Side-chain swaps in a nanobody against a DUF3263 protein

The target was a DUF3263 domain-containing protein from Actinomycetes, possibly just one domain of it. Its site was mostly helical, with hydrophobic side chains flanked by charged ones.

Target sequence: MTTDGHQPLSERDRAIIRAAAGTHRDASEELAALTYASGMSLAKTWQRLAELMADQEAWEAEPVAMDLLQRRRRATGARGRRRSTSGA

Starting nanobody: QVQLVESGGGVVQTGDSLMLSCTVSGHTSSTATYGWFRQTPRKQREFVAAIILSLGITIYGNSVKGRFTVSRDNAKNMVYLRMNSLKPEDTAVYFCAVGSSTLILAALFGDYDYWGQGTQVTVSS

In silico complex, binder last:
């Protein structure tokens, strides 16, 4: 059931979310997976992914993948609390 | 000992340009990733821009694309953020960061080993 306000996610959108949530050997493999899923440049793919991560319908359509992405985001946020403050 | 020091912040007017610098000492790697993030007092840290050396690419946050440019001077081990067409919503403390190896999304989410202290940018209407 679609609530008023947003259209259903495209298959391309879902592929982008799933590729983003996947595990990748290195940045080159990650780039290839993301751009293959989207059919767009990395810049446009990231732009779309950022929109999808804020989109309620995307969360409803791909809850497992979105949860993995959010957990990954939160984990890096916790690690990012460390700061370089020393001068030797 | 790794240190990052941002400089170049200040108070400017809407529409102005400003260039931030980040001096990176004690860290070199051909696979380093450098990032710029910003934070306001009320909100969590926002991704601004990154350079991923292993891929030779730059990536920008959606709110700054087309207005900001990140670049690096390898010889001086400095990273720059040129900010054009500044708006009041760009007001924030800007941080630079470096990581030794990172996946693209990790770099966007803030998975960096070392962070600077930040420099304030304030854009008046």
């Amino acid at each position: 059931m679609t609530t008023d306000g947003h259209q259903p996610l495209s298959e391309r959108d879902r592929a982008i979310i799933r590729a983003a949530a996947g595990t990748h050997r290195d940045a080159s493999e990650e780039l290839a997976a993301l751009t293959y899923a989207s059919g767009m440049s990395l810049a446009k793919t990231w732009q779309r992914l950022a929109e999808l991560m804020a989109d309620q319908e995307a969360w409803e359509a791909e809850p497992v993948a979105m949860d993995l992405l959010q957990r990954r985001r939160r984990a890096t946020g916790a690690r990012g609390r460390r700061r370089s403050t020393s001068g030797a | 000992q790794v240190q990052l020091v941002e400089s170049g912040g200040g108070v400017v007017q809407t529409g102005d340009s400003l260039m931030l610098s980040c001096t990176v000492s004690g860290h070199t790697s051909s696979t380093a990733t450098y990032g710029w993030f910003r934070q306001t007092p009320r909100k969590q840290r926002e991704f601004v821009a990154a350079i991923i050396l292993s891929l030779g690419i730059t990536i920008y946050g959606n709110s700054v694309k087309g207005r900001f440019t990140v670049s690096r001077d390898n010889a001086k081990n400095m990273v720059y953020l040129r900010m054009n067409s500044l708006k009041p919503e760009d007001t924030a403390v800007y941080f630079c960061a470096v990581g030794s190896s990172t996946l693209i999304l990790a770099a966007l989410f803030g998975d960096y080993d070392y962070w600077g202290q930040g420099t304030q940018v304030t854009v008046s209407s």

Nothing was measured in a lab: the structures were predicted, and each effect was judged by a computed score. Numbering is sequential along each chain. Each design was made from the parent, meaning the best nanobody so far.

At the start, the nanobody's CDR3 loop reached from target Asp26 and Glu30 across Trp46 and Met53 to Arg79 and Ser84. CDR2 lay against target residues including Leu31 and Leu42.

The first design combined Gly110Ser and Asp111Lys in CDR3. Gly110 had grazed target Thr76 and Gly80, while Asp111 had rested on Thr76 and formed a salt bridge with Arg79. Predicted affinity decreased sharply, and no reliable pose emerged. Lysine may have repelled Arg79, though the design did not separate the swaps.

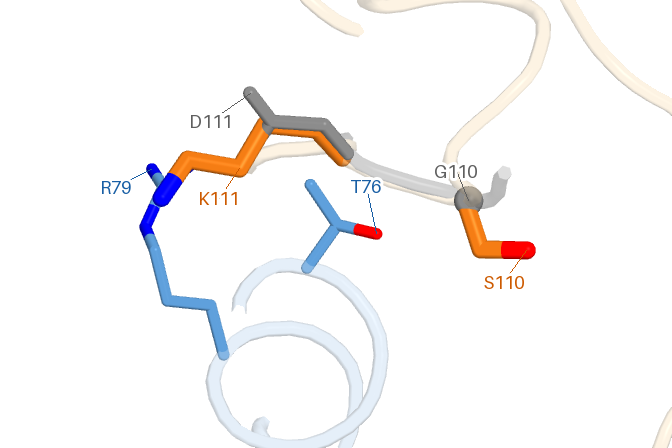
Gly110Ser and Asp111Lys laid onto the parent's pose, with old side chains gray, new ones orange, and target Thr76 and Arg79 blue. Each close-up shows one of several predicted models, with close polar atoms joined by dashes; only those that persist from model to model count as bonds in the text.

Ile104Met changed a CDR3 residue that sat against target Glu30, Leu31 and Leu42, its backbone hydrogen-bonded to Glu30. The calculation strongly disfavored it and could not place the nanobody with confidence. Flexible methionine perhaps fitted this patch less snugly than branched isoleucine.

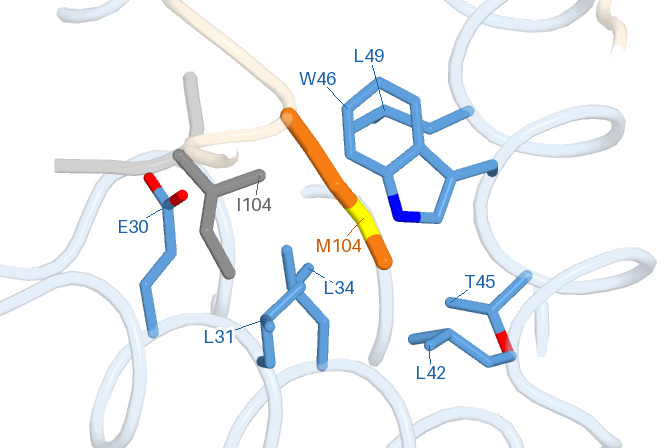
Ile104Met among target Glu30, Leu31, Leu42 and Trp46.

Ile104Leu offered the same target residues an isomer of isoleucine. It was far inferior by the score. Leucine kept the old contacts and reached target Trp46, and binder Thr102 gained a backbone hydrogen bond to target Ala27, but binder Leu105 lost target Leu49. Moving the side chain's branch may have unseated its neighbor.

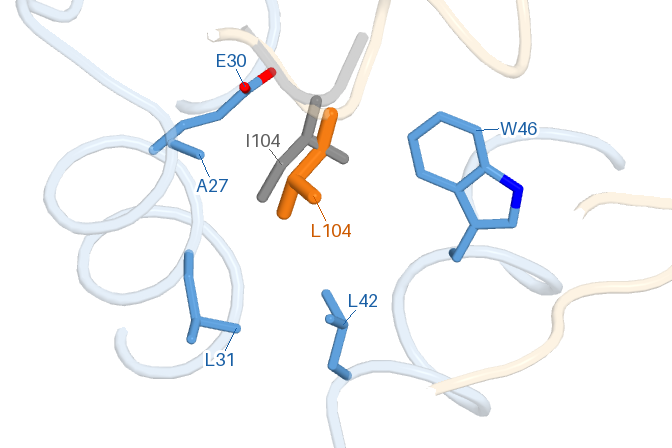
Ile104Leu with target Ala27, Glu30, Leu31, Leu42 and Trp46.

Leu55Phe in CDR2 came with Asp113Trp in CDR3. Leu55 had lain against target Ala27, Ser28 and Leu31, and Asp113 had paired with Arg79. A large decrease in predicted affinity followed, with no dependable pose. Either the added bulk or the lost charge could have been responsible.

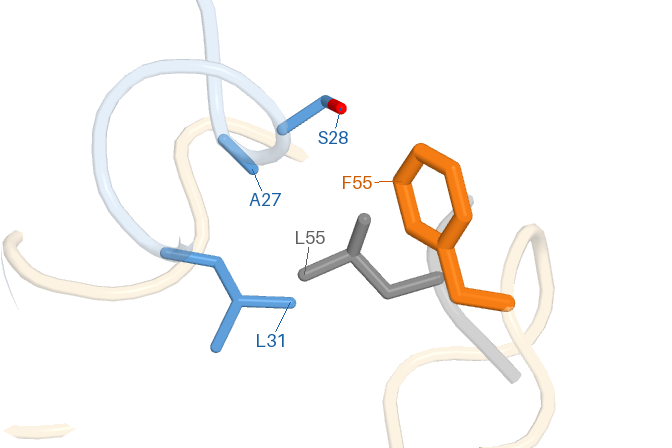
Leu55Phe laid onto the parent's pose beside target Ala27, Ser28 and Leu31.

Ile104Leu was then paired with Asp111Asn, altering the residues facing target Glu30, Leu31 and Leu42 and target Thr76 and Arg79, respectively. The calculation disfavored the pair, though less than Ile104Leu alone. In a shifted pose, Leu104 kept isoleucine's contacts, while Asn111 lost the salt bridge and hydrogen-bonded to Thr76. That bond and another from binder Asn62 to target Gln47 may have partly offset the leucine's cost.

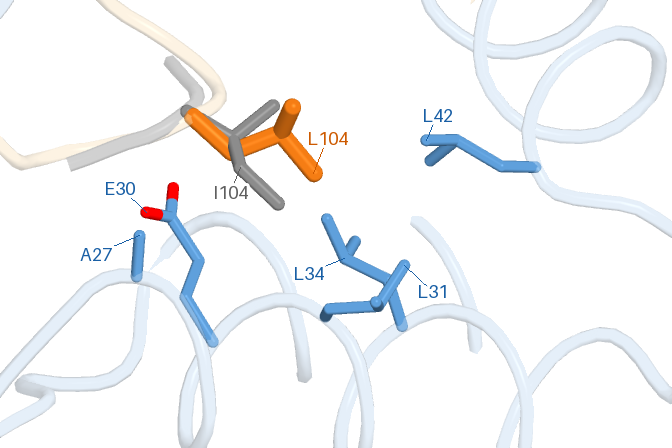
Ile104Leu with target Glu30, Leu31, Leu34 and Leu42.

Asp111Thr and Asp113Pro replaced both acidic partners of target Arg79. By the score, this design was much inferior, and its placement was uncertain. Lost charge pairing, or proline's constraint on the loop, could explain it.

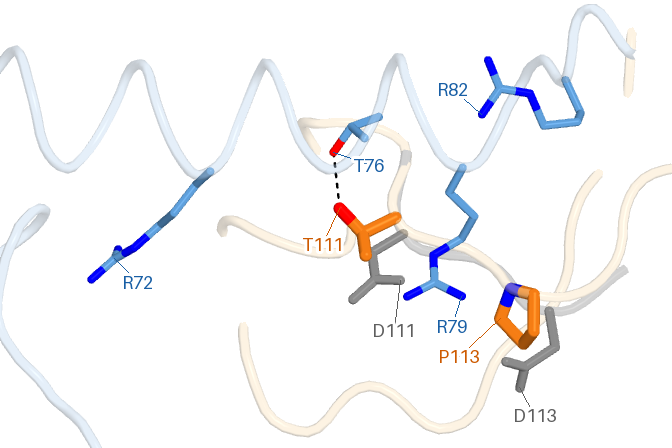
Asp111Thr and Asp113Pro near target Arg72, Thr76, Arg79 and Arg82.

Ser101Asn altered a CDR3 residue with no steady hold on the target. Predicted affinity increased, and this design replaced the starting nanobody as parent. Asn101 made no steady contact either, so the contacts did not explain the gain.

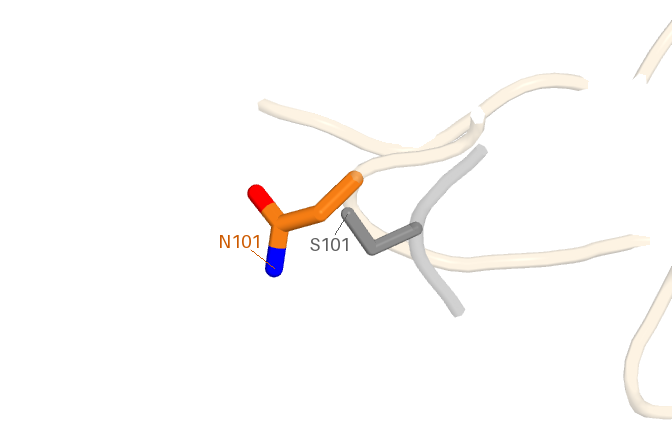
Ser101Asn, with no target residue near enough to draw.

In CDR1, Thr33Asn changed another residue without a lasting target contact. The calculation favored it, and it was carried forward. Asn33 stayed off the target, but binder Phe47 gained target Trp46, binder Leu103 gained Glu30, and binder Phe109 traded packing against Thr76 for Leu69. The benefit was probably indirect, through the seating of other residues.

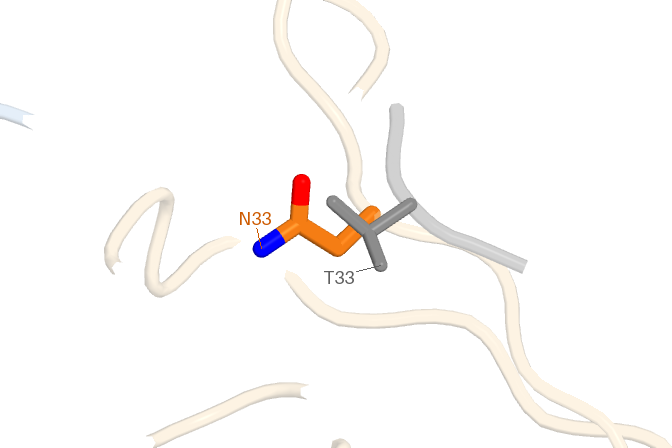
Thr33Asn, with no target residue close by.

Gly110Ser was next tried alone, at a glycine that just brushed target Thr76. It proved inferior by the score. Serine touched Thr76 just as lightly, and binder Phe109 lost a backbone hydrogen bond to that residue. Glycine's flexibility may have helped the loop make that bond.

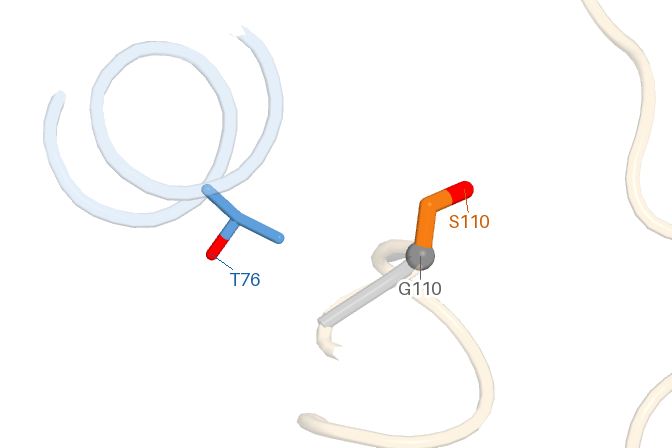
Gly110Ser beside target Thr76.

Leu53Glu put a charge at a CDR2 position with no consistent target partner. Predicted affinity was essentially unchanged, and the parent stayed. Glutamate found no partner either, which probably explained the tolerance.

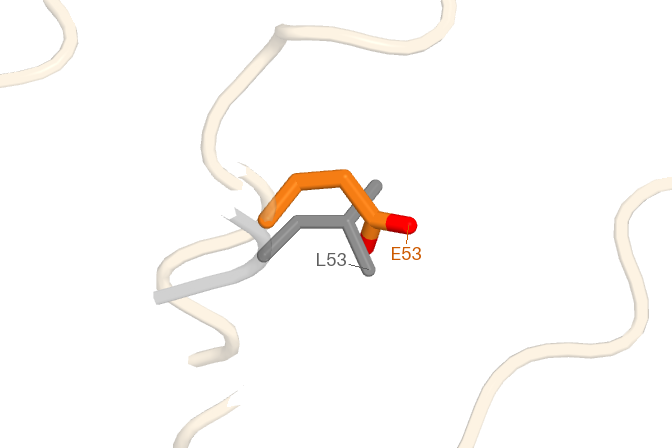
Leu53Glu, with no target residue in drawing range.

Leu53Glu returned alongside Leu108Ile, at a CDR3 leucine that leaned on target Trp46. The pair was superior by the score, and both swaps entered the parent. Ile108 still met Trp46, Glu53 remained free, and binder Tyr60 gained a backbone hydrogen bond to Trp46. Since Leu53Glu alone had been neutral, the likelier cause was isoleucine's fit against the tryptophan.

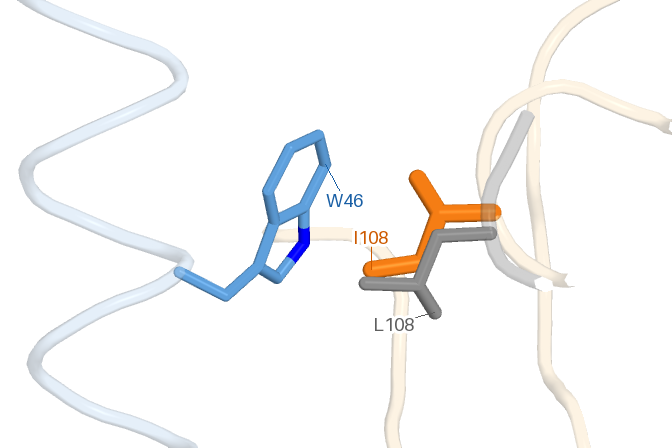
Leu108Ile against target Trp46.

Phe109Ile and Asp111Gln came together in CDR3. Phe109 had covered target Met53, Leu69 and Arg73, while Asp111 by now touched only Thr76. Predicted affinity decreased steeply, and the pose shifted. Ile109 met target Arg72 and Arg73 but neither hydrophobic partner, Gln111 touched Arg72 and Thr76 and hydrogen-bonded to the Arg72 backbone, and binder Leu105 lost target Leu49. Losing the aromatic ring was a plausible cause, though neither swap was isolated.

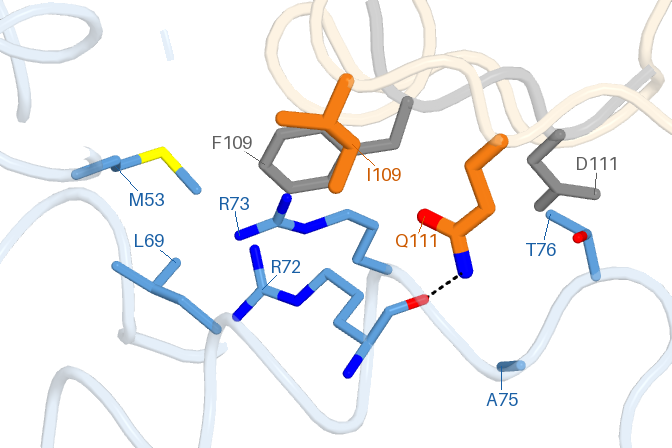
Phe109Ile and Asp111Gln with target Met53, Leu69, Arg72, Arg73 and Thr76.

Leu103Arg placed a positive charge where a CDR3 leucine had lain against target Asp26 and Glu30. The calculation disfavored it. Arginine kept both contacts and added hydrogen bonds to the backbone of target His24 and Arg25, which perhaps did not repay the cost of ordering and partly burying a long, charged side chain.

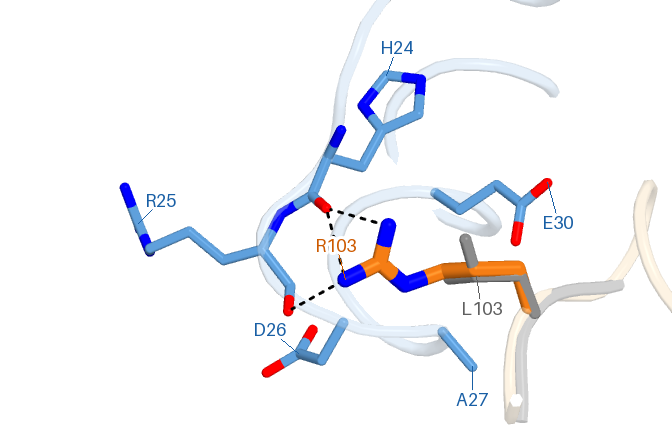
Leu103Arg with target His24, Arg25, Asp26 and Glu30.

Tyr112Leu removed a CDR3 ring that had no stable contact with the target. The design was about level by the score and was not kept. Binder Phe109 gained target Trp46, but Leu112 engaged nothing steadily, suggesting that the position mattered little.

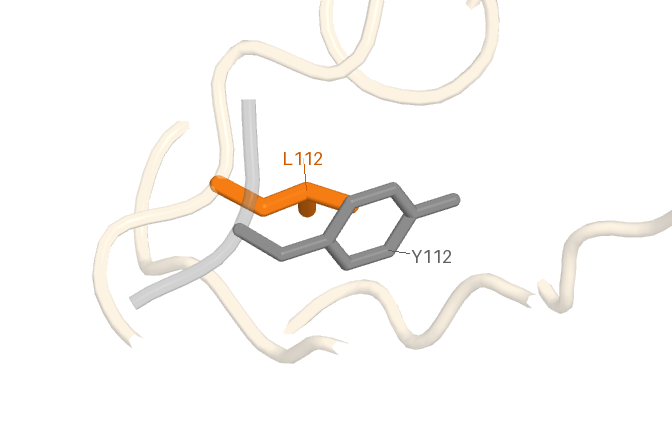
Tyr112Leu, with no target residue near enough to show.

Thr102Ser was combined with Leu103Arg in CDR3. Thr102 had skimmed target Ala27, next to Leu103 on Asp26 and Glu30. Predicted affinity decreased. Ser102 still only skimmed Ala27, while Arg103 added contact with target His24 and a salt bridge to Glu30. Arginine had also lowered the score alone, so it was the likelier cause.

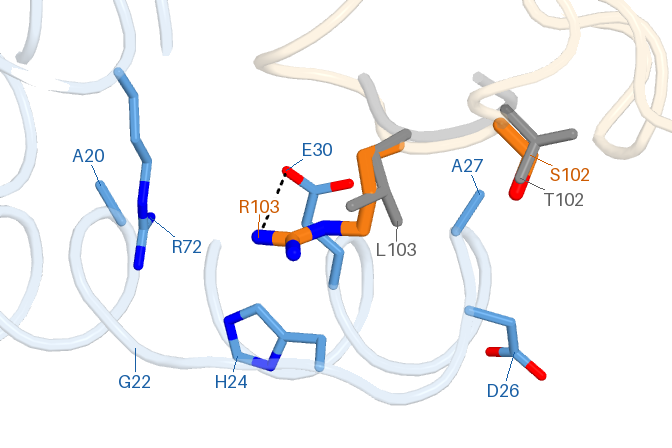
Thr102Ser and Leu103Arg near target His24, Asp26, Ala27 and Glu30.

Ile108Phe put a ring in place of the isoleucine on target Trp46. The result was inferior by the score, although Phe108 kept that contact and binder Leu105 also met Trp46. Of the three side chains tried here, compact, beta-branched isoleucine seemed to fit best.

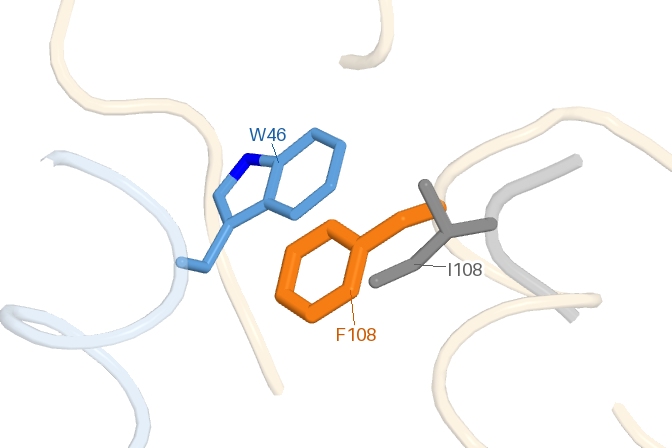
Ile108Phe against target Trp46.

Thr102Tyr enlarged the residue that lightly touched target Ala27. This swap was disfavored by the calculation. Tyrosine lay against target Asp26 and hydrogen-bonded to the Arg25 backbone, added contacts that left the decline unexplained.

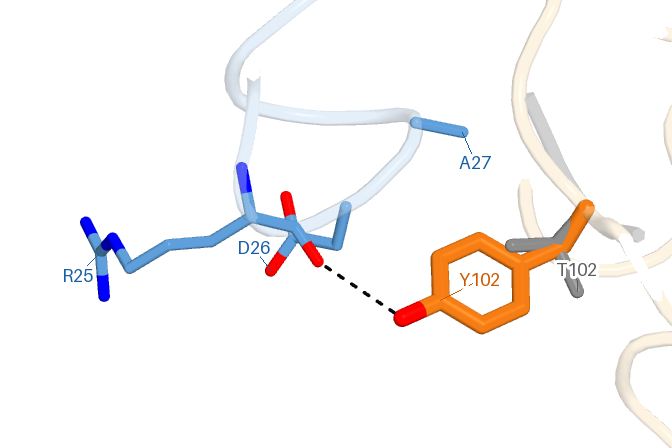
Thr102Tyr with target Arg25, Asp26 and Ala27.

Leu103Asp replaced the leucine on target Asp26 and Glu30 with a short acid. Predicted affinity decreased greatly, and no trustworthy pose remained. Repulsion from those two carboxylates was the likely reason.

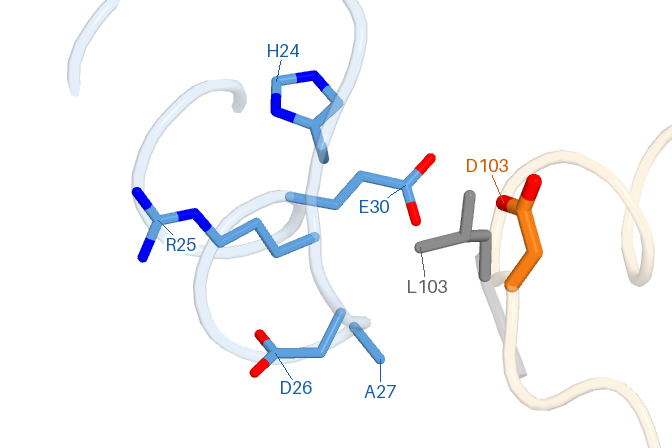
Leu103Asp laid onto the parent's pose near target His24, Asp26 and Glu30.

Ile104Tyr brought an aromatic ring to the position against target Glu30, Leu31 and Leu42. The calculation heavily disfavored it and gave no convincing placement. Taken with methionine and leucine, this suggested a patch selective for isoleucine's shape.

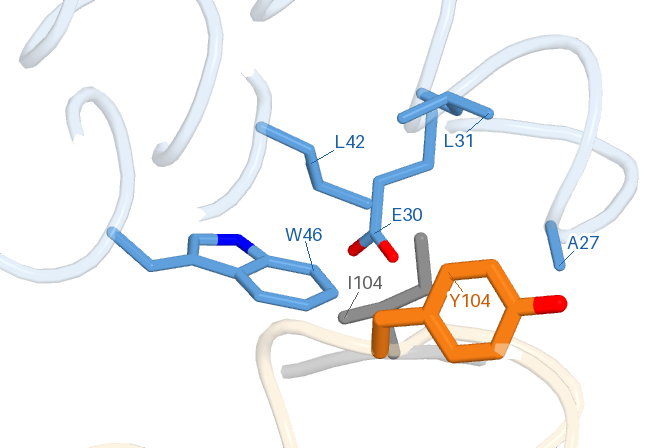
Ile104Tyr among target Glu30, Leu31, Leu42 and Trp46.

The best design carried Thr33Asn, Leu53Glu, Ser101Asn and Leu108Ile. It was far superior to the start by the score, and its interface was predicted with confidence.

Its sequence: QVQLVESGGGVVQTGDSLMLSCTVSGHTSSTANYGWFRQTPRKQREFVAAIIESLGITIYGNSVKGRFTVSRDNAKNMVYLRMNSLKPEDTAVYFCAVGSNTLILAAIFGDYDYWGQGTQVTVSS

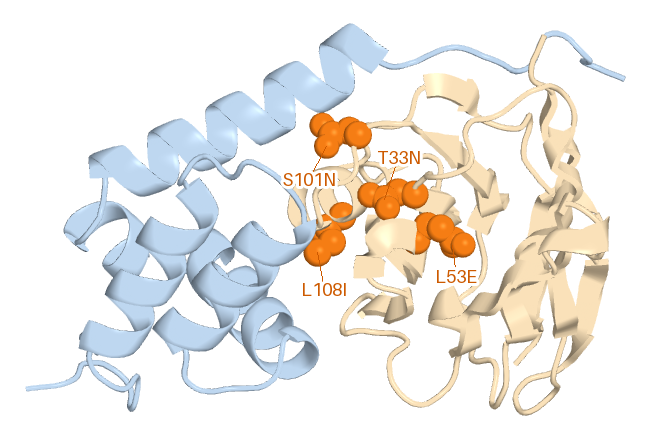
The whole final complex, with the target pale blue, the nanobody pale orange and the changed side chains as orange spheres.

Against this target, the predictions favored a closely fitted hydrophobic CDR3. Binder Ile104 sat on target Leu31 and Leu42, Leu105 on Ala20 and Leu49, Ile108 on Trp46, and Phe109 on Met53, Leu69 and Arg73, while the backbone at binder positions 104 and 105 hydrogen-bonded to target Glu30. Binder Phe47, Leu55, Ile59, Tyr60 and Asn62 extended the interface. The calculation also preferred leucine at binder position 103 despite its acidic surroundings, glycine at 110, and asparagine at 33 and 101, away from direct contact.

The swaps to avoid, by these predictions, were reshaping Ile104, putting either charge at 103, and adding rings at 102 or 108. Every design that replaced binder Asp111 or Asp113 was also disfavored, but each carried two swaps, and the best design retained neither salt bridge to target Arg79. Extra hydrogen bonds to the target's His24 and Arg25 brought no increase in predicted affinity.